# Point mutations in a nanobody designed against TPD1 protein homolog 1A-like

The target was TPD1 protein homolog 1A-like, from Mesangiospermae.

Target sequence: MAAALKFFYAILILGILGKGCCHCDINSIVISQHQTEHVVNGKPEFEVEVKNNCICTQENVRFSCVGFSSIEEVDPSIFRKEGNTCLLNNGEYFYGFTTIQFKYAWDTHFDLKPIDSVIACS

Starting nanobody, numbered sequentially along the chain: EVQLVESGGGLVQPGGSLRLSCAASGFTVSSYTMAWFRQAPGKEREGVSGIGTSPDKIYYADSVKGRFTISSDNAKNTVYLQMNSLRPEDTAVYYCARSRQIFDGGKVPPGSVYWGKGTLVTVSS

Structure prediction before any mutation:
Amino acid sequence: MAAALKFFYAILILGILGKGCCHCDINSIVISQHQTEHVVNGKPEFEVEVKNNCICTQENVRFSCVGFSSIEEVDPSIFRKEGNTCLLNNGEYFYGFTTIQFKYAWDTHFDLKPIDSVIACS
Amino acid sequence: EVQLVESGGGLVQPGGSLRLSCAASGFTVSSYTMAWFRQAPGKEREGVSGIGTSPDKIYYADSVKGRFTISSDNAKNTVYLQMNSLRPEDTAVYYCARSRQIFDGGKVPPGSVYWGKGTLVTVSS
Repeated sequence: MAAALKFFYAILILGILGKGCCHCDINSIVISQHQTEHVVNGKPEFEVEVKNNCICTQENVRFSCVGFSSIEEVDPSIFRKEGNTCLLNNGEYFYGFTTIQFKYAWDTHFDLKPIDSVIACS
Repeated sequence: EVQLVESGGGLVQPGGSLRLSCAASGFTVSSYTMAWFRQAPGKEREGVSGIGTSPDKIYYADSVKGRFTISSDNAKNTVYLQMNSLRPEDTAVYYCARSRQIFDGGKVPPGSVYWGKGTLVTVSS
């Protein structure tokens, strides 16, 4: 048990560090989620952290978010569904090495995967 | 319509205190990273303090640590900056800012913010 847990922890750390030395692209957008302590109108709440793990600014960042819905309002300028994809940060500049956070509430978490961006290296 | 209205600035002697307020409308302050910036005459605008959407994500510039305290009152949709032990070098126009983005450690990038109109703080000996 302890060895397996350390192995998983080490893999997670190496994954984060590996992104910092790689080519800047959509794969530099790192997303994680966790269930919070709160329940909103009978549904579990999840907190999402999105990090641009690259020195370059990215814009027009989109996620695959099939079926995304939330009983807790998500500010549409932070994260909103547009057809079968979701737009982060209203398509505006997502600066390198910054984090954007938001919360949603639904019966279970959604598989939110970054799928597109525009690299704006200066 | 998004608005940030700063108040509470004024003239104070060195060692004195002021409490700045930033009343927000058109959005919920607890949904964003809120920050205070300041700009002294002839200088670039610099970050002073920030408060994130999580209660443990608070930032202070080294020059103000231990003297300034940022807080929020969600019922009033207002962010505060309590400034104690004021020094002449704290003289500046202070701006409230709203941001969706935060660096590790709580600092807010200045290019990603919505700005208030500012309130003048003068610390004069």

All structures and outcomes below were computed, and none was confirmed by experiment.

## Pro109→Tyr

The binder was changed by Pro109→Tyr in CDR3. What followed for predicted binding was a large impairment. In the starting design, which served as the parent, Pro109 rested against target Tyr95, whereas the mutant could not be placed on the target with confidence. A bulky ring may not have fitted here, or the loop may have needed the rigidity of proline. The parent was retained.

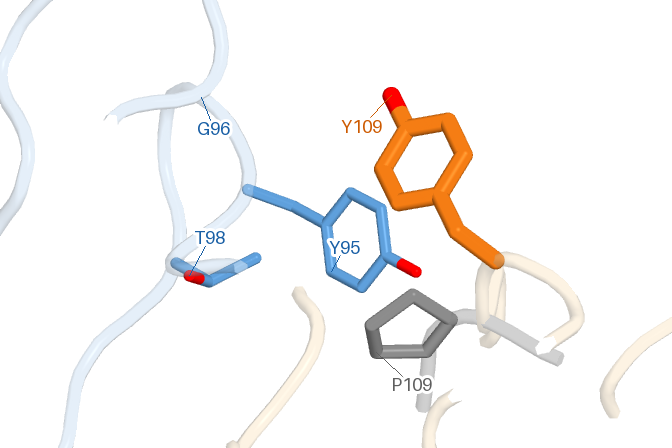
Pro109→Tyr, with the old side chain in gray, the new one in orange, and target Tyr95, Gly96 and Thr98 in blue. Here and below, any dashes link polar atoms that lie close in one sampled model; some don't hold up in repeat predictions, and the text doesn't count them.

## Arg100→Lys

Arg100→Lys, in CDR3, was predicted to be an improvement. The arginine had formed a salt bridge with target Glu92, hydrogen-bonded to target Ser77 and Asn89, and lain against target Ile78. Lysine kept all these partners, bonding to Ser77 through that residue's backbone, and also packed against Asn89. Its smaller charged tip may have fitted among these target loop residues better than the broad guanidinium group did. This mutant became the parent.

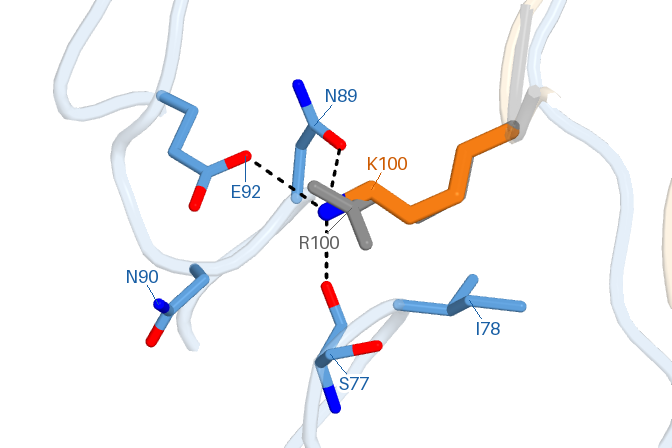
Arg100→Lys beside target Ser77, Ile78, Asn89 and Glu92.

## Lys100→Phe

The computed outcome of Lys100→Phe for engagement of the target was a loss. The ring made contact with target Ser77, Ile78 and Ile100, but could replace neither the lysine's hydrogen bonds nor its salt bridge to target Glu92. Elsewhere, binder Tyr32 lost a hydrogen bond to target Ser77, and binder Gln101 stopped packing against target Thr98. Nonpolar contact appeared to be a poor exchange for charge at this largely polar site, and Lys100 was kept.

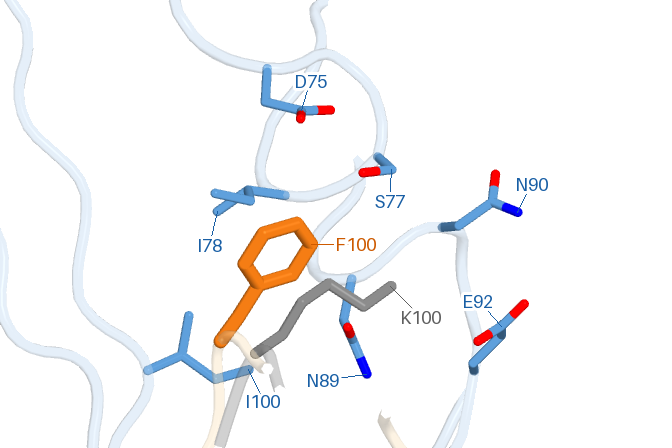
Lys100→Phe among target Ser77, Ile78, Asn89, Glu92 and Ile100.

## Asp104→Leu

The Asp104→Leu mutant looked, in the prediction, like a far worse binder than the parent. Asp104, in CDR3, had formed a salt bridge with Lys51 on a target strand. Leucine has a similar branched shape but no charge, and the mutant yielded no reliable bound arrangement. This suggested that the charge pair helped to hold CDR3 in place. The mutation was discarded.

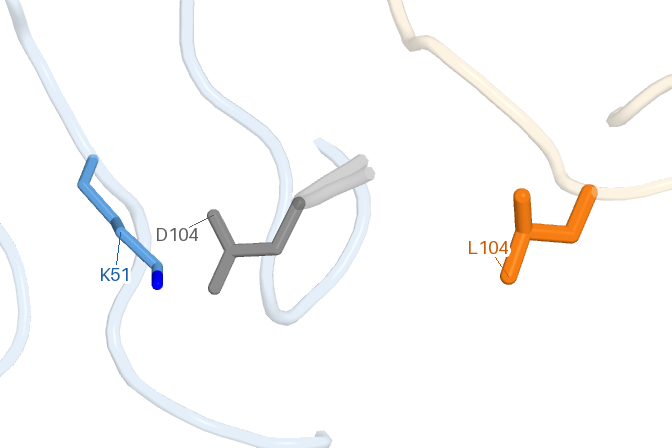
Asp104→Leu near target Lys51, with the mutant superimposed on the parent's pose.

## Gln101→Val

The binder was changed by Gln101→Val in CDR3, and modelled binding was severely impaired. The glutamine had hydrogen-bonded to the backbone of target Tyr93 and Tyr95 and to target Thr98, while nestling against target Phe94, Thr98 and Ile100. With valine, the position of the nanobody on the target became uncertain. A short, nonpolar side chain presumably lacked both the reach and the amide needed to satisfy those polar groups. The parent kept its glutamine.

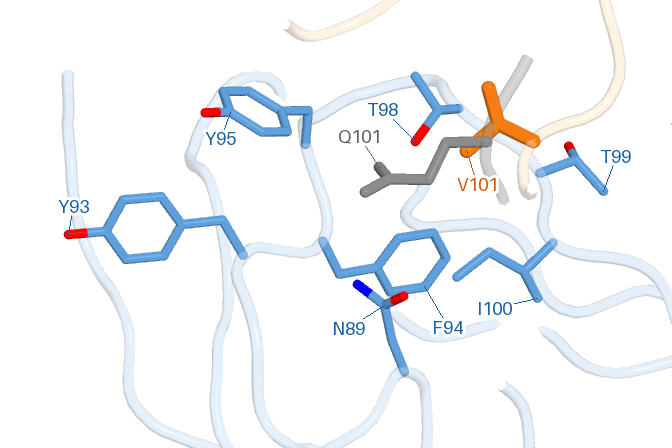
Binder Gln101→Val with target Tyr93, Phe94, Tyr95, Thr98 and Ile100.

## Ile102→Tyr

Ile102→Tyr, also in CDR3, was likely an improvement, according to the prediction. Both residues paired with target Thr99 through a main-chain hydrogen bond, as neighboring strands do in a β-sheet, and both packed against that threonine. Since the contacts were alike, they did not explain the gain. Tyr102 was carried forward with Lys100.

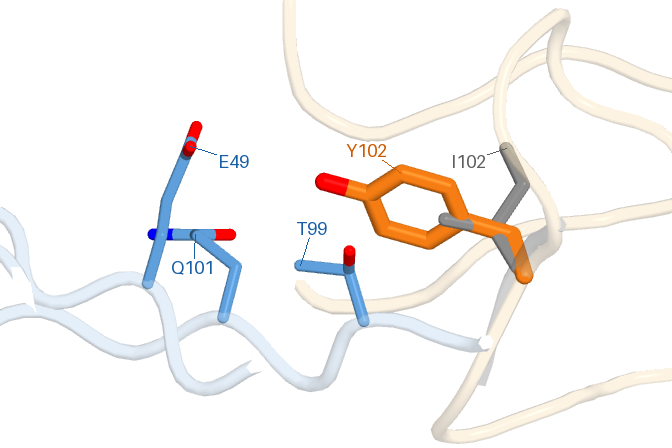
Ile102→Tyr alongside target Glu49, Thr99 and Gln101.

## Phe103→Trp

The predicted outcome of Phe103→Trp for engagement of the target was essentially no change. Phe103, in CDR3, lay against target Phe97 and Thr98. Tryptophan preserved this packing and added a hydrogen bond to the backbone of target Gly96. Either aromatic ring seemed adequate, and the added bond may merely have replaced one to water. The parent stayed as it was.

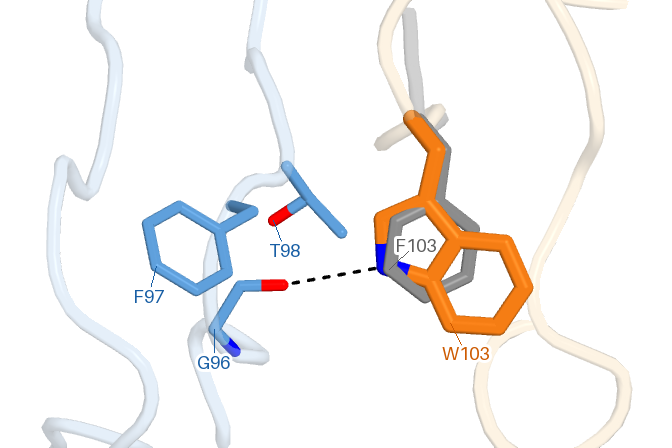
Phe103→Trp next to target Gly96, Phe97 and Thr98.

## Pro109→Leu

As modelled, the Pro109→Leu mutant looked like a worse binder than the parent. In this parent the CDR3 proline only grazed target Thr98, and leucine found no consistent partner on the target. So little direct contact was lost that the cause may have lain in the shape of the loop, which proline restrains. That reading also fitted the tyrosine mutant at this position. Pro109 was retained.

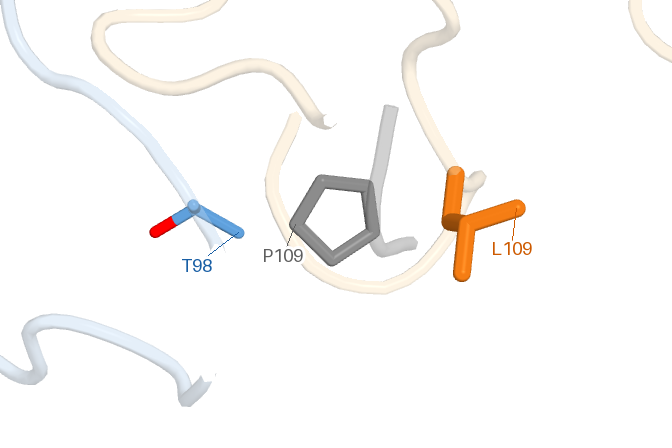
Pro109→Leu and target Thr98.

## Thr53→Pro

The binder was changed by Thr53→Pro in CDR2. What followed for predicted binding was an enhancement. Thr53 had hydrogen-bonded to Gln101 on a target strand. Proline packed against that glutamine instead, while the neighboring binder Ser54 took over the hydrogen bonding. The ring may have set CDR2 in a conformation that allowed both interactions at once. The mutant, now carrying Pro53, Lys100 and Tyr102, became the parent.

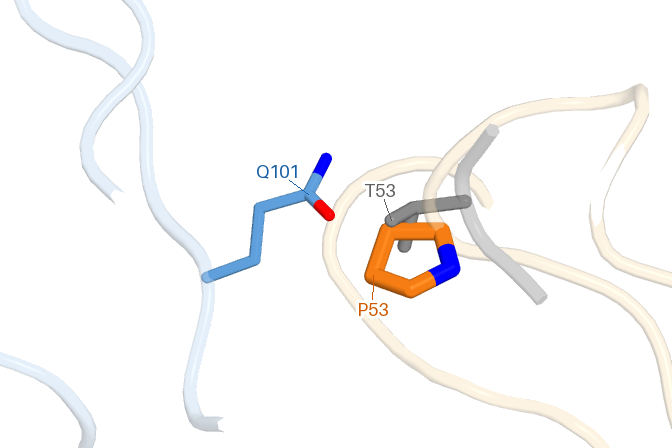
Thr53→Pro beside target Gln101.

## Phe27→Leu

Phe27→Leu, in CDR1, was computed to be a setback. Phe27 had made only marginal contact with target Asp75, and leucine made no persistent contact with the target. The clearer change was at binder Tyr32, which lost its packing against target Asp75 and its hydrogen bond to target Ser77. The phenylalanine probably acted indirectly, supporting CDR1 so that Tyr32 met the target. The mutation was not kept.

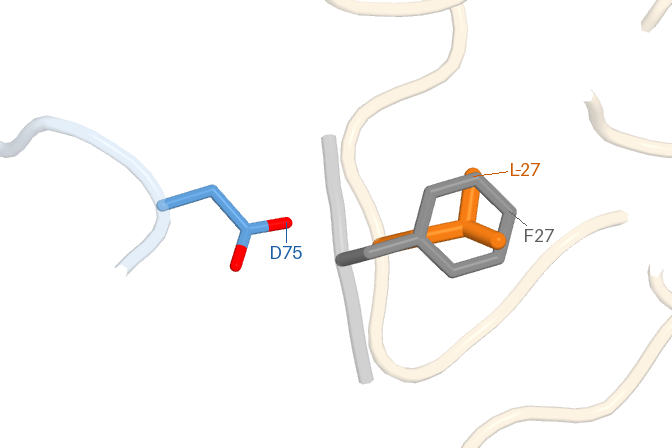
Phe27→Leu near target Asp75.

## Lys100→Leu

The modelled outcome of Lys100→Leu for engagement of the target was a large loss. Leucine sat against target Ile78, Asn89 and Ile100, but the salt bridge to target Glu92 and the hydrogen bonds to target Ser77 and Asn89 were gone. Binder Tyr32 also ceased to pack against target Asp75. Together with the phenylalanine mutant, this implied that the site called for a positively charged hydrogen-bond donor, which hydrophobic packing could not replace. Lys100 remained.

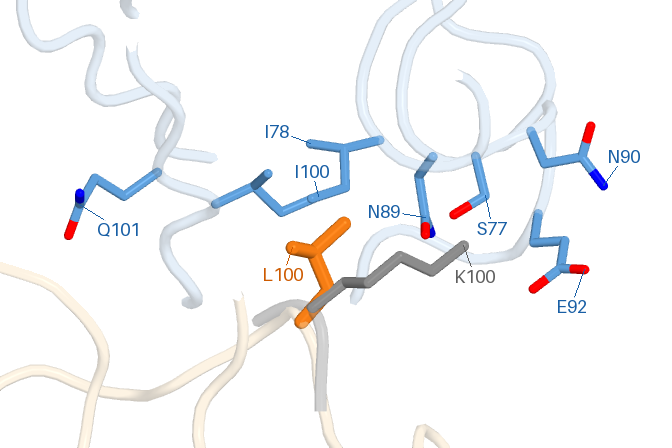
Lys100→Leu among target Ser77, Ile78, Asn89, Glu92 and Ile100.

## Tyr32→Asp

The Tyr32→Asp mutant was predicted to be a far worse binder than the parent. Tyr32, in CDR1, had hydrogen-bonded to target Asp75 and Ser77 and packed against target Asp75 and Ile78. The much shorter aspartate only brushed Ile78, and its negative charge was probably unwelcome near Asp75. A salt bridge appeared between binder Arg98 and target Asp75 but did not compensate, and binder Ser54 lost its bond to target Gln101. The parent was retained.

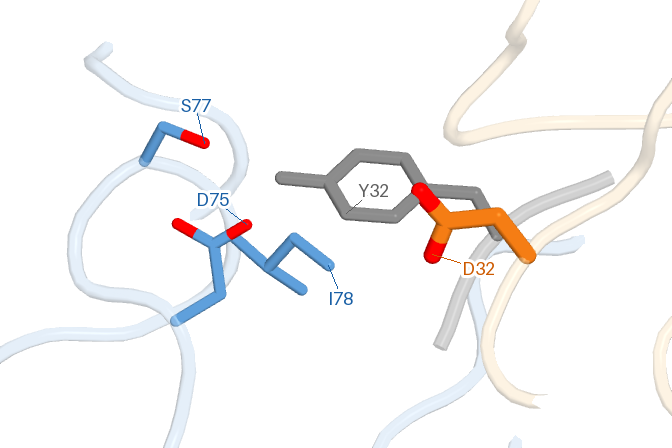
Tyr32→Asp with target Asp75, Ser77 and Ile78.

## Asp104→Trp

The binder was changed by Asp104→Trp, and computed binding was impaired. Tryptophan spread across target Lys51, Asn53, Phe97 and Thr98, and the new residue hydrogen-bonded to the backbone of target Phe97 and Thr98 and to target Thr99. However, the salt bridge to Lys51 was lost, as was the packing of binder Phe103 against target Phe97. The broader contact may explain why the penalty was milder than with leucine, but it apparently did not make up for those losses. Asp104 was kept.

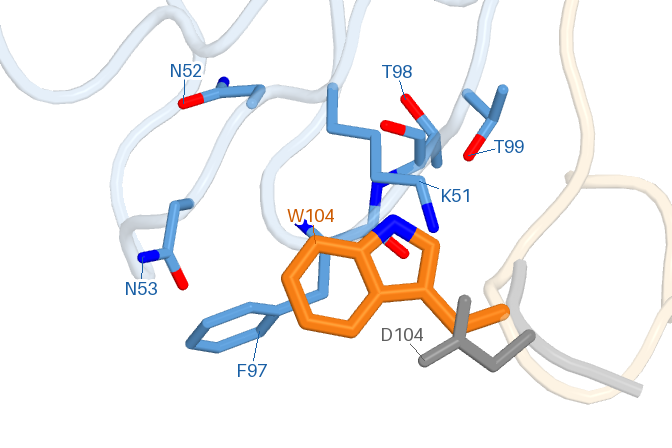
Asp104→Trp alongside target Lys51, Asn53, Phe97, Thr98 and Thr99.

## Tyr102→Phe

Tyr102→Phe was predicted to be a major setback. In this parent, Tyr102 hydrogen-bonded to target Gln101 in addition to its main-chain pairing and packing with target Thr99. Phenylalanine, which lacks only the hydroxyl, preserved the Thr99 contacts but lost the bond to the glutamine. This pointed to the hydroxyl, more than the ring, as the source of tyrosine's advantage. That particular bond may not have been the whole reason, since it was not seen when tyrosine first replaced isoleucine. Tyr102 was retained.

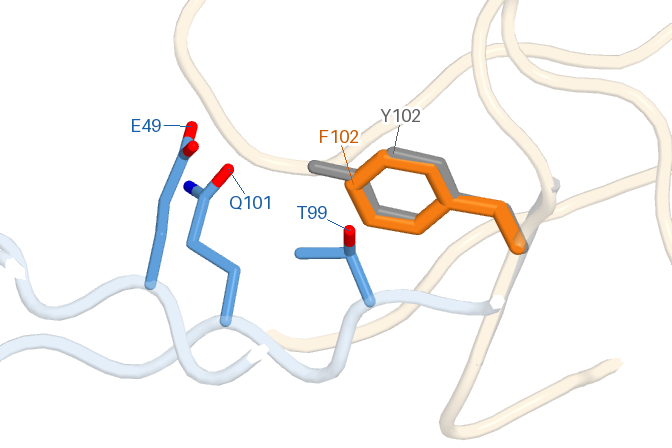
Tyr102→Phe next to target Glu49, Thr99 and Gln101.

## Pro53→Leu

The predicted outcome of Pro53→Leu for engagement of the target was a loss. Like proline, leucine lay against target Gln101, and binder Tyr102 gained packing there too. However, binder Ser54 lost its hydrogen bond to that glutamine, and binder Tyr32 lost its packing with target Asp75 and its bond to target Ser77. The Ser54 bond had also been absent with threonine, so proline probably contributed by positioning its neighbor. The mutation was discarded.

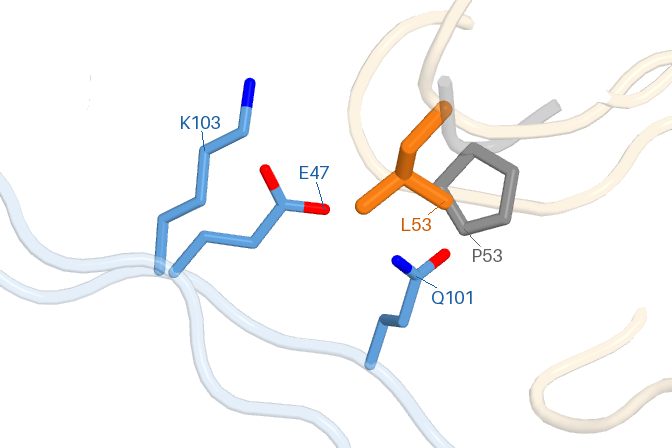
Pro53→Leu near target Glu47, Gln101 and Lys103.

## Thr53→Pro + Arg100→Lys + Ile102→Tyr

The best design overall carried Thr53→Pro + Arg100→Lys + Ile102→Tyr. It was predicted to bind far better than the starting nanobody, and its interface was modelled with confidence.

Final sequence: EVQLVESGGGLVQPGGSLRLSCAASGFTVSSYTMAWFRQAPGKEREGVSGIGPSPDKIYYADSVKGRFTISSDNAKNTVYLQMNSLRPEDTAVYYCARSKQYFDGGKVPPGSVYWGKGTLVTVSS

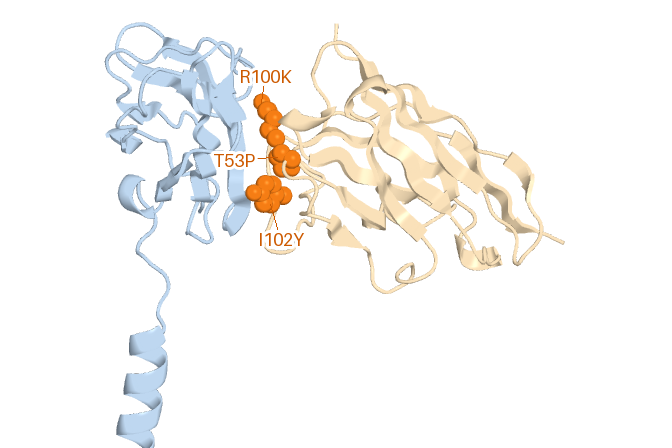
The whole final complex, with the target in pale blue, the binder in pale orange, and the side chains that differ from the start as orange spheres.

The predictions favored an interface carried mainly by binder residues 100 to 104 of CDR3. Position 100 called for a positive charge facing target Glu92, with lysine preferred to arginine, and position 104 for an aspartate facing target Lys51. Between them, the preferred residues were glutamine at 101, reaching the backbone of target Tyr93 and Tyr95, and tyrosine at 102, pairing with target Thr99 and offering a hydroxyl to target Gln101. At 103, either phenylalanine or tryptophan suited target Phe97 and Thr98.

Around this core, the predictions favored binder Tyr32 against target Asp75, Ser77 and Ile78, with binder Phe27 as its likely support. They also favored proline at binder position 53, where the adjacent Ser54 bonded to target Gln101, and at 109, which met target Tyr95 along with binder Gly111 and Ser112. They argued against replacing the charged or polar groups at binder positions 100, 101, 102 and 104 with hydrophobic ones, even where this added contact. Also disfavored were a short acidic residue at 32, leucine at 27, and larger side chains in place of either proline.